Biochemist: A phenylalanine sits amid a greasy helical patch on our target, integration host factor subunit alpha from Delftia acidovorans. How does the nanobody meet it?

Target: MELTVESLDSPALTKAQLADLLFDEIGLNKRESKEMVDAFFELISQSLVTGEDVKLSGFGNFQIRTKAPRPGRNPRTGEAIPIEARRVVTFHASSKLKEQIQEGTTGSAS

Starting nanobody: QVQLVESGGALVQPGGSLRLSCAASGFTSGIYMDSWYRQAPGKEREWVAAILNLGGGTSYEDSVKGRFTISRDDARNTVYLQMNSLKPEDTAVYYCARLDFDGDPLSLYWGQGTQVTVSS

Backbone model:
Amino acid sequence: MELTVESLDSPALTKAQLADLLFDEIGLNKRESKEMVDAFFELISQSLVTGEDVKLSGFGNFQIRTKAPRPGRNPRTGEAIPIEARRVVTFHASSKLKEQIQEGTTGSAS
Amino acid sequence: QVQLVESGGALVQPGGSLRLSCAASGFTSGIYMDSWYRQAPGKEREWVAAILNLGGGTSYEDSVKGRFTISRDDARNTVYLQMNSLKPEDTAVYYCARLDFDGDPLSLYWGQGTQVTVSS
Repeated sequence: MELTVESLDSPALTKAQLADLLFDEIGLNKRESKEMVDAFFELISQSLVTGEDVKLSGFGNFQIRTKAPRPGRNPRTGEAIPIEARRVVTFHASSKLKEQIQEGTTGSAS
Repeated sequence: QVQLVESGGALVQPGGSLRLSCAASGFTSGIYMDSWYRQAPGKEREWVAAILNLGGGTSYEDSVKGRFTISRDDARNTVYLQMNSLKPEDTAVYYCARLDFDGDPLSLYWGQGTQVTVSS
């Protein structure tokens, strides 16, 4: 199945628009397609919340990292405000995706 | 040749338990979202539960939360649906489905279904 963003009226792709693109393309009705898209992202979120990475072959890798506490200060007042340890998510695009992005940019330059 | 085969459907009394299995074969390594759907006579097919083969996340339709548990055994490439506290309204043909994210084209595969009947 080949899907294109050109069929969308929105400047950004949303979960609702993803569901619309998948509607009836893979044998699901509109309600089922929305449920599937919602479930997919819920499953990714649950994995990240538990501290597990999510690797999507050919697309990229979502990684949970723990940032250590460090000294900090309010830049306006100079008051010391330590930065506490925190968990963050980072995304690293695959080599395939990076190449595709460059080809799109190069193609649009002509 | 990819294939999904459900098993474990049976006639059970209300309040009983049943475990469905969905054995997958012929798939390569990849990212899959496996789901259970069900369809009662004269009704639209409805989604029941889903699991991704990465991480431990699961998702359930509201009417089965707390009663049904989806799980997987990666060594056997099998997905399970443990159904507890069964009610007559759970009577349906249950289907296993696998969405293969590495497929080109993106493909949703279905099993043949297994009948669950909850009746006294």

Structural biologist: Numbering sequentially along each chain, binder Met33, Leu52 and Phe101, one from each CDR loop, surround that residue, Phe40. All structures and binding outcomes here are computed, not measured.

Biochemist: The start is our working design. What does changing methionine 33 to leucine and proline 105 to tryptophan do?

Structural biologist: Met33 touches target Met36, Ala39, Phe40 and Leu43; Pro105, in CDR3, touches target Met1. Predicted binding weakens, with no reliable structure to explain why.

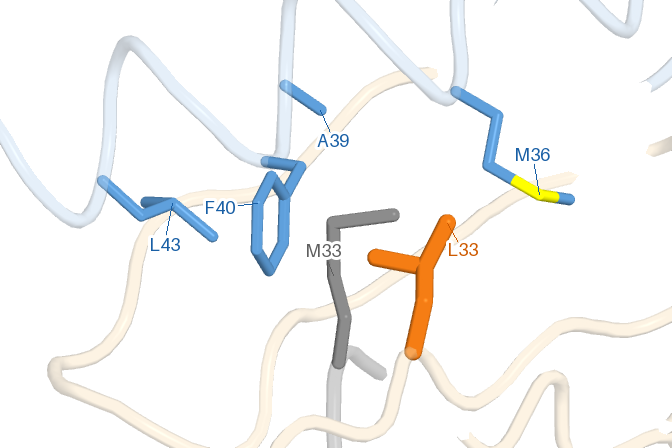
Methionine 33 to leucine, old side chain gray and new orange, with target Met36, Ala39, Phe40 and Leu43 blue. These views use one predicted model apiece and draw its polar contacts as dashes; the description keeps to bonds found in a majority of the models.

Biochemist: Is binding tighter or looser with leucine 99 to valine and proline 105 to methionine?

Structural biologist: These CDR3 residues touch target Met36 and Met1, respectively. Looser, by prediction, and the mutant's placement is too uncertain to interpret.

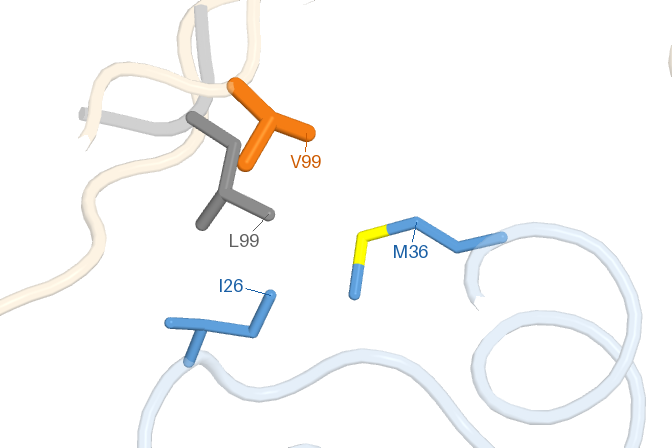
Leucine 99 to valine, with target Ile26 and Met36.

Biochemist: Does methionine 33 to leucine alone match, exceed or fall short of the working design?

Structural biologist: Met33 spans the greasy patch, and leucine matches its predicted binding. It keeps only target Met36, though new contacts elsewhere may compensate. That implicates Trp105 in the earlier loss, alone or in combination. Methionine stays.

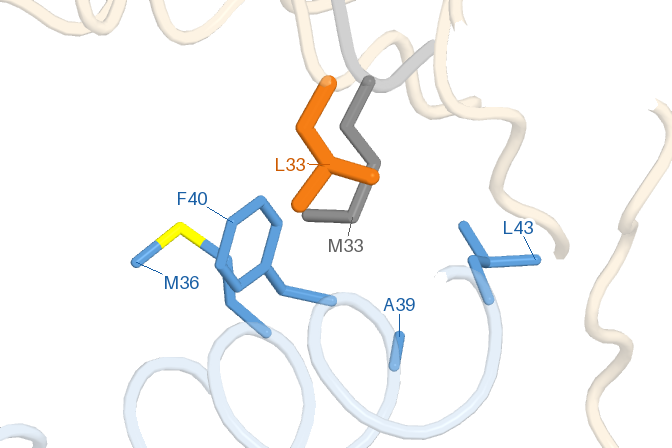
Methionine 33 to leucine, with target Met36, Ala39, Phe40 and Leu43.

Biochemist: What follows from proline 105 to phenylalanine with leucine 108 to valine?

Structural biologist: Pro105 meets target Met1, while Leu108, also in CDR3, rests against target Ile26 and Leu28. Modelled binding weakens. No dependable arrangement emerges, so the cause stays open.

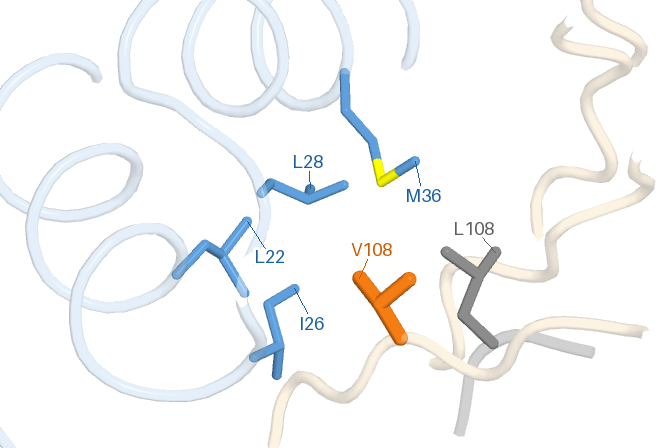
Leucine 108 to valine, with target Ile26 and Leu28.

Biochemist: Does alanine 50 to valine tighten or loosen binding?

Structural biologist: This CDR2 alanine grazes target Ala39 and Leu43. Predicted binding loosens slightly. Branching may crowd the spot, but the geometry is uncertain.

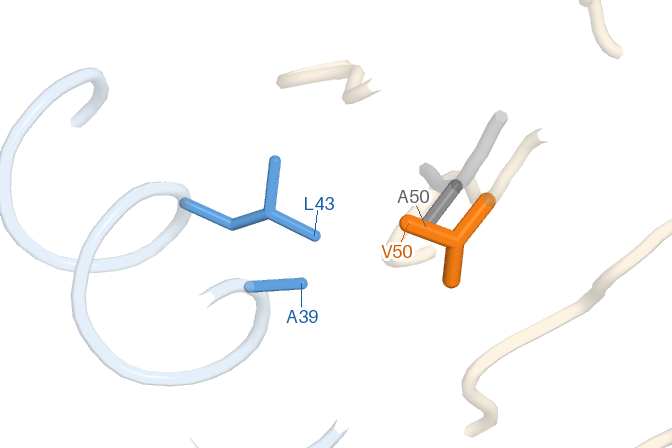
Alanine 50 to valine, with target Ala39 and Leu43.

Biochemist: How does isoleucine 31 to aspartate measure up?

Structural biologist: Ile31, in CDR1, lies against target Leu56. The mutant exceeds the working design in predicted binding and replaces it. Aspartate hydrogen-bonds to the target's Ser57 backbone, suggesting this loop suits a polar partner.

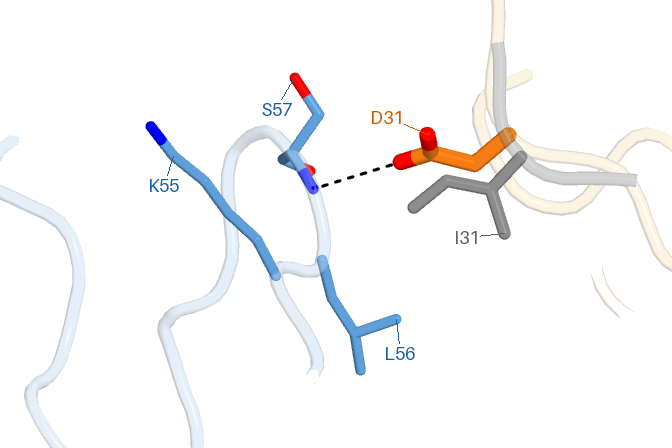
Isoleucine 31 to aspartate, with target Lys55, Leu56 and Ser57.

Biochemist: What effect does glycine 57 to glutamine have?

Structural biologist: This CDR2 glycine's backbone hydrogen-bonds to target Ser47. Computed binding weakens. Glutamine touches target Gln46 and Ser47 but loses the bond, perhaps because a side chain shifts the backbone.

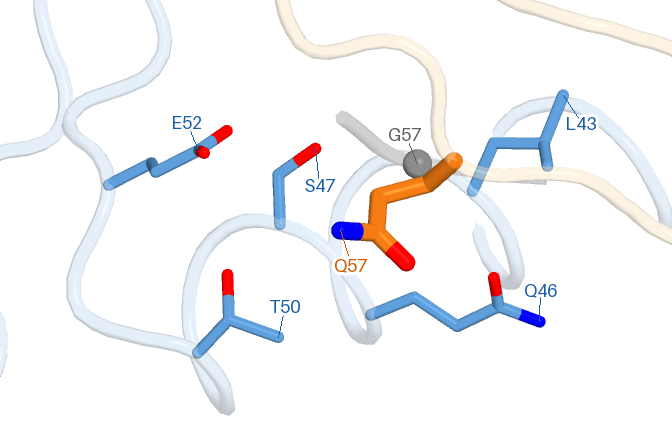
Glycine 57 to glutamine, with target Gln46 and Ser47.

Biochemist: Tighter or looser with leucine 99 to tryptophan and aspartate 102 to tyrosine?

Structural biologist: In CDR3, Leu99 now only brushes target Ile26 and Met36, and Asp102 target Ser57. Tighter, by prediction, so both carry forward. Tryptophan reaches target Leu22, Met36 and Phe40; tyrosine covers target Ser57 and Gly58. The rings probably fill loosely occupied space, though their contributions aren't separated.

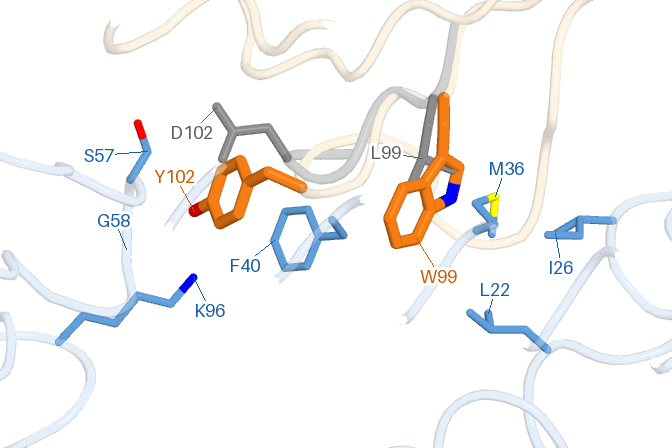
Leucine 99 to tryptophan and aspartate 102 to tyrosine, with target Leu22, Met36, Phe40, Ser57 and Gly58.

Biochemist: Where does aspartate 31 to serine with glycine 56 to histidine stand?

Structural biologist: Asp31 hydrogen-bonds to target Ser57, and the backbone of CDR2's Gly56 to target Glu52. Predicted binding falls short. Serine bonds to the target's Lys55 backbone instead, while histidine touches target Thr50 and bonds to Glu52. Binder Arg45 loses its salt bridge to target Glu32, which may contribute.

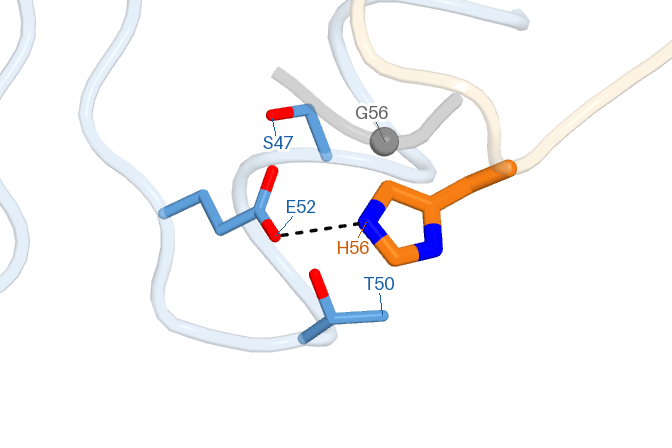
Glycine 56 to histidine, with target Ser47, Thr50 and Glu52.

Biochemist: What does glycine 55 to phenylalanine do?

Structural biologist: Gly55, in CDR2, skims target Ser47 and Glu52. Expected binding weakens. The ring leans on target Ser47, but hydrogen bonds from binder Asp31 and Gly56 are lost, suggesting its bulk displaces the binder.

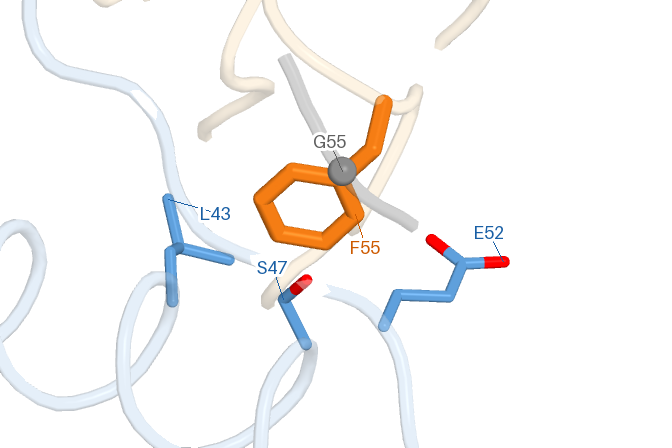
Glycine 55 to phenylalanine, with target Ser47 and Glu52.

Biochemist: Is the grip tighter or looser with leucine 52 to valine and glycine 56 to arginine?

Structural biologist: Leu52 contacts target Phe40 and Leu43; Gly56 bonds to target Glu52. Far looser, the prediction says. Shorter valine might leave a gap, but there is no trustworthy structure, and either change could be responsible.

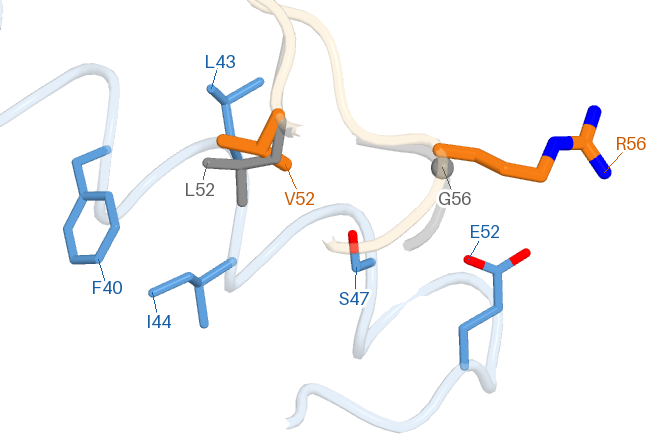
Leucine 52 to valine and glycine 56 to arginine, with target Phe40, Leu43 and Glu52.

Biochemist: How does tryptophan 99 to methionine with tyrosine 102 to serine compare?

Structural biologist: Trp99 covers target Leu22, Met36 and Phe40, and Tyr102 target Ser57 and Gly58. Modelled binding falls short. Methionine keeps only target Met36, and serine hardly reaches Ser57, so lost packing is the likely cost.

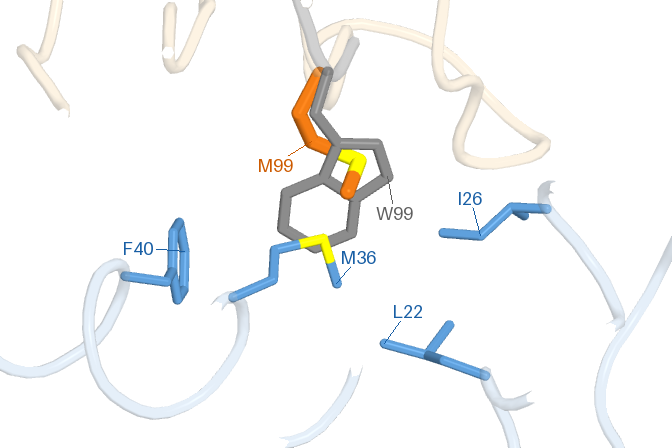
Tryptophan 99 to methionine, with target Leu22, Met36 and Phe40.

Biochemist: What comes of tyrosine 102 to histidine alone?

Structural biologist: Tyrosine lies on target Ser57 and Gly58. Predicted binding is essentially unchanged. Histidine touches target Ser57 and hydrogen-bonds to its backbone, perhaps offsetting contacts lost elsewhere. The working design keeps tyrosine.

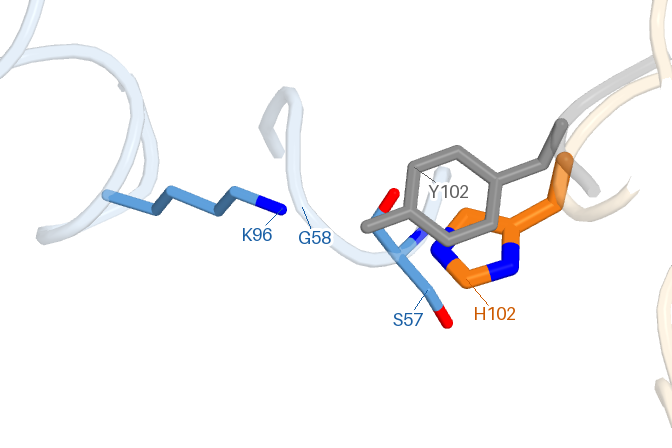
Tyrosine 102 to histidine, with target Ser57 and Gly58.

Biochemist: Do glycine 56 to isoleucine and tyrosine 102 to alanine tighten or loosen binding?

Structural biologist: Gly56 bonds to target Glu52, while Tyr102 covers target Ser57 and Gly58. Predicted binding tightens, and both join the working design. Isoleucine packs against target Thr50 and Glu52, its backbone bonding to Ser47; alanine scarcely meets target Ser57. The contacts point toward isoleucine's fit, but neither change is tested alone.

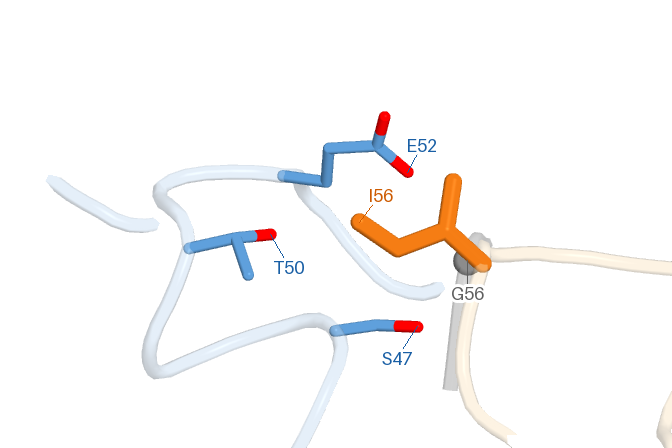
Glycine 56 to isoleucine, with target Ser47, Thr50 and Glu52.

Biochemist: Does glycine 57 to lysine with phenylalanine 101 to tyrosine match, beat or trail that?

Structural biologist: Gly57 now grazes target Leu43, Gln46 and Ser47; Phe101 sits on target Phe40 and Leu56. Computed binding trails. Lysine gains a hydrogen bond to target Thr50 and a salt bridge to Glu52, and tyrosine keeps the ring's partners. Binder Asp31 loses its bonds to target Ser57, possibly outweighing those gains.

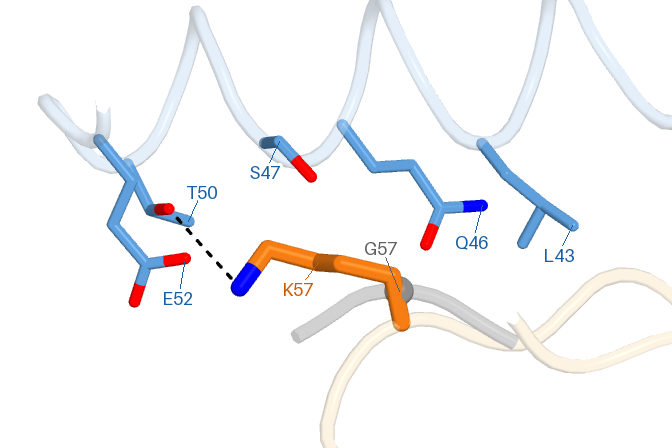
Glycine 57 to lysine, with target Gln46, Ser47, Thr50 and Glu52.

Biochemist: What does phenylalanine 101 to tyrosine do by itself?

Structural biologist: The ring starts against target Phe40 and Leu56. Predicted binding weakens. Those contacts persist, but binder Ile56 loses target Ser47 and Thr50, and binder Trp99 loses target Leu22. A hydroxyl may sit poorly in these nonpolar surroundings and shift the binder.

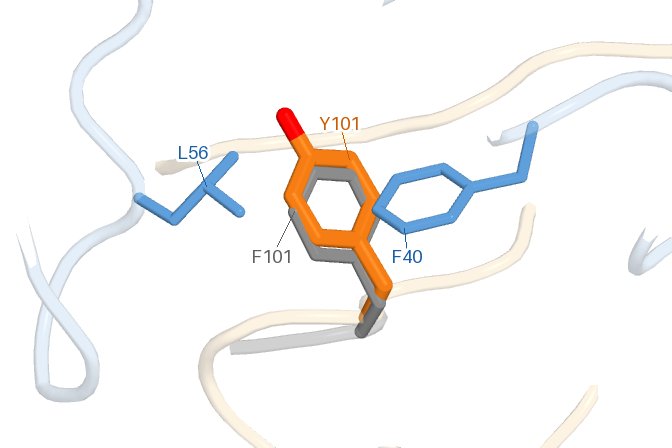
Phenylalanine 101 to tyrosine, with target Phe40 and Leu56.

Biochemist: Tighter or looser with threonine 58 to lysine and serine 59 to asparagine?

Structural biologist: In CDR2, Thr58's backbone bonds to target Gln46; Ser59 bonds to target Glu42 and touches Leu43. Neither: predicted binding is similar, and the working design stands. Lysine keeps the backbone bond, which plausibly needs no particular side chain. Asparagine keeps only target Leu43.

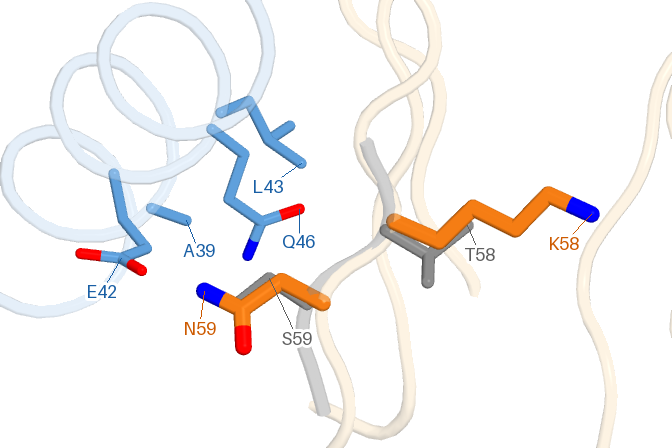
Threonine 58 to lysine and serine 59 to asparagine, with target Glu42, Leu43 and Gln46.

Biochemist: How does serine 59 to methionine with leucine 108 to lysine measure up?

Structural biologist: Ser59 meets target Glu42 and Leu43, and Leu108 target Ile26 and Leu28. Predicted binding falls far short, with no credible placement. Burying lysine's charge could be costly, but that is conjecture.

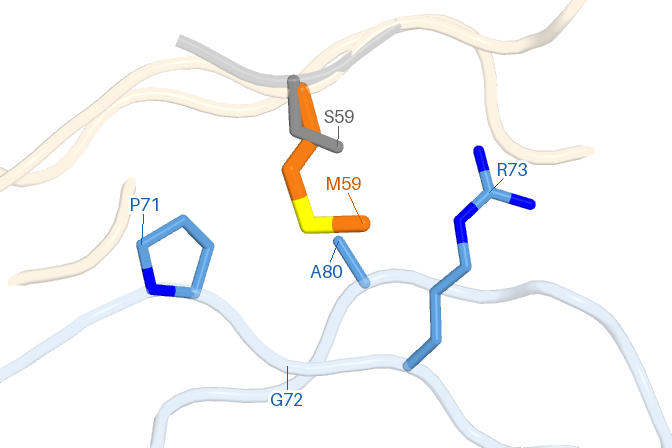
Serine 59 to methionine, with the old binder laid onto the new pose, beside target Pro71, Gly72, Arg73 and Ala80.

Biochemist: Which design is best overall?

Structural biologist: The one combining isoleucine 31 to aspartate, glycine 56 to isoleucine, leucine 99 to tryptophan and aspartate 102 to alanine. It is predicted to bind far better than the start, with moderate confidence in its interface.

Its sequence: QVQLVESGGALVQPGGSLRLSCAASGFTSGDYMDSWYRQAPGKEREWVAAILNLGIGTSYEDSVKGRFTISRDDARNTVYLQMNSLKPEDTAVYYCARWDFAGDPLSLYWGQGTQVTVSS

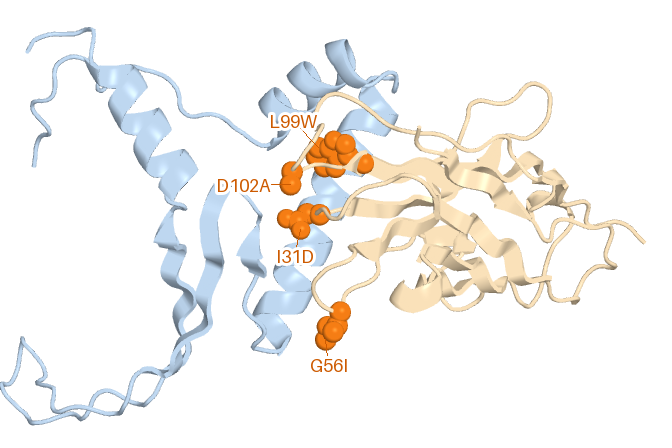
The final complex, target pale blue and binder pale orange, with side chains that differ from the start as orange spheres.

Biochemist: So what does this target want?

Structural biologist: The predictions favor nonpolar cover around target Met36, Phe40 and Leu43, supplied by binder Met33, Leu52, Trp99 and Phe101, with binder Leu108 on target Ile26 and Leu28. At the edges, they favor binder Asp31 bonding to target Ser57, and probably binder Ile56 against target Thr50 and Glu52, though Ile56 and Trp99 each arrive with a second change. The binder's framework residues Glu44 and Arg45 add salt bridges to target Arg31 and Glu32.

Binder position 102 looks adaptable, and Leu33, or Lys58 with Asn59, is tolerated. The predictions discourage enlarging binder Ala50, Gly55 or Gly57, or adding a hydroxyl to Phe101. Less certainly, since the evidence comes from paired changes, they favor keeping binder Leu52, Pro105 and Leu108 and avoiding a smaller side chain at 99.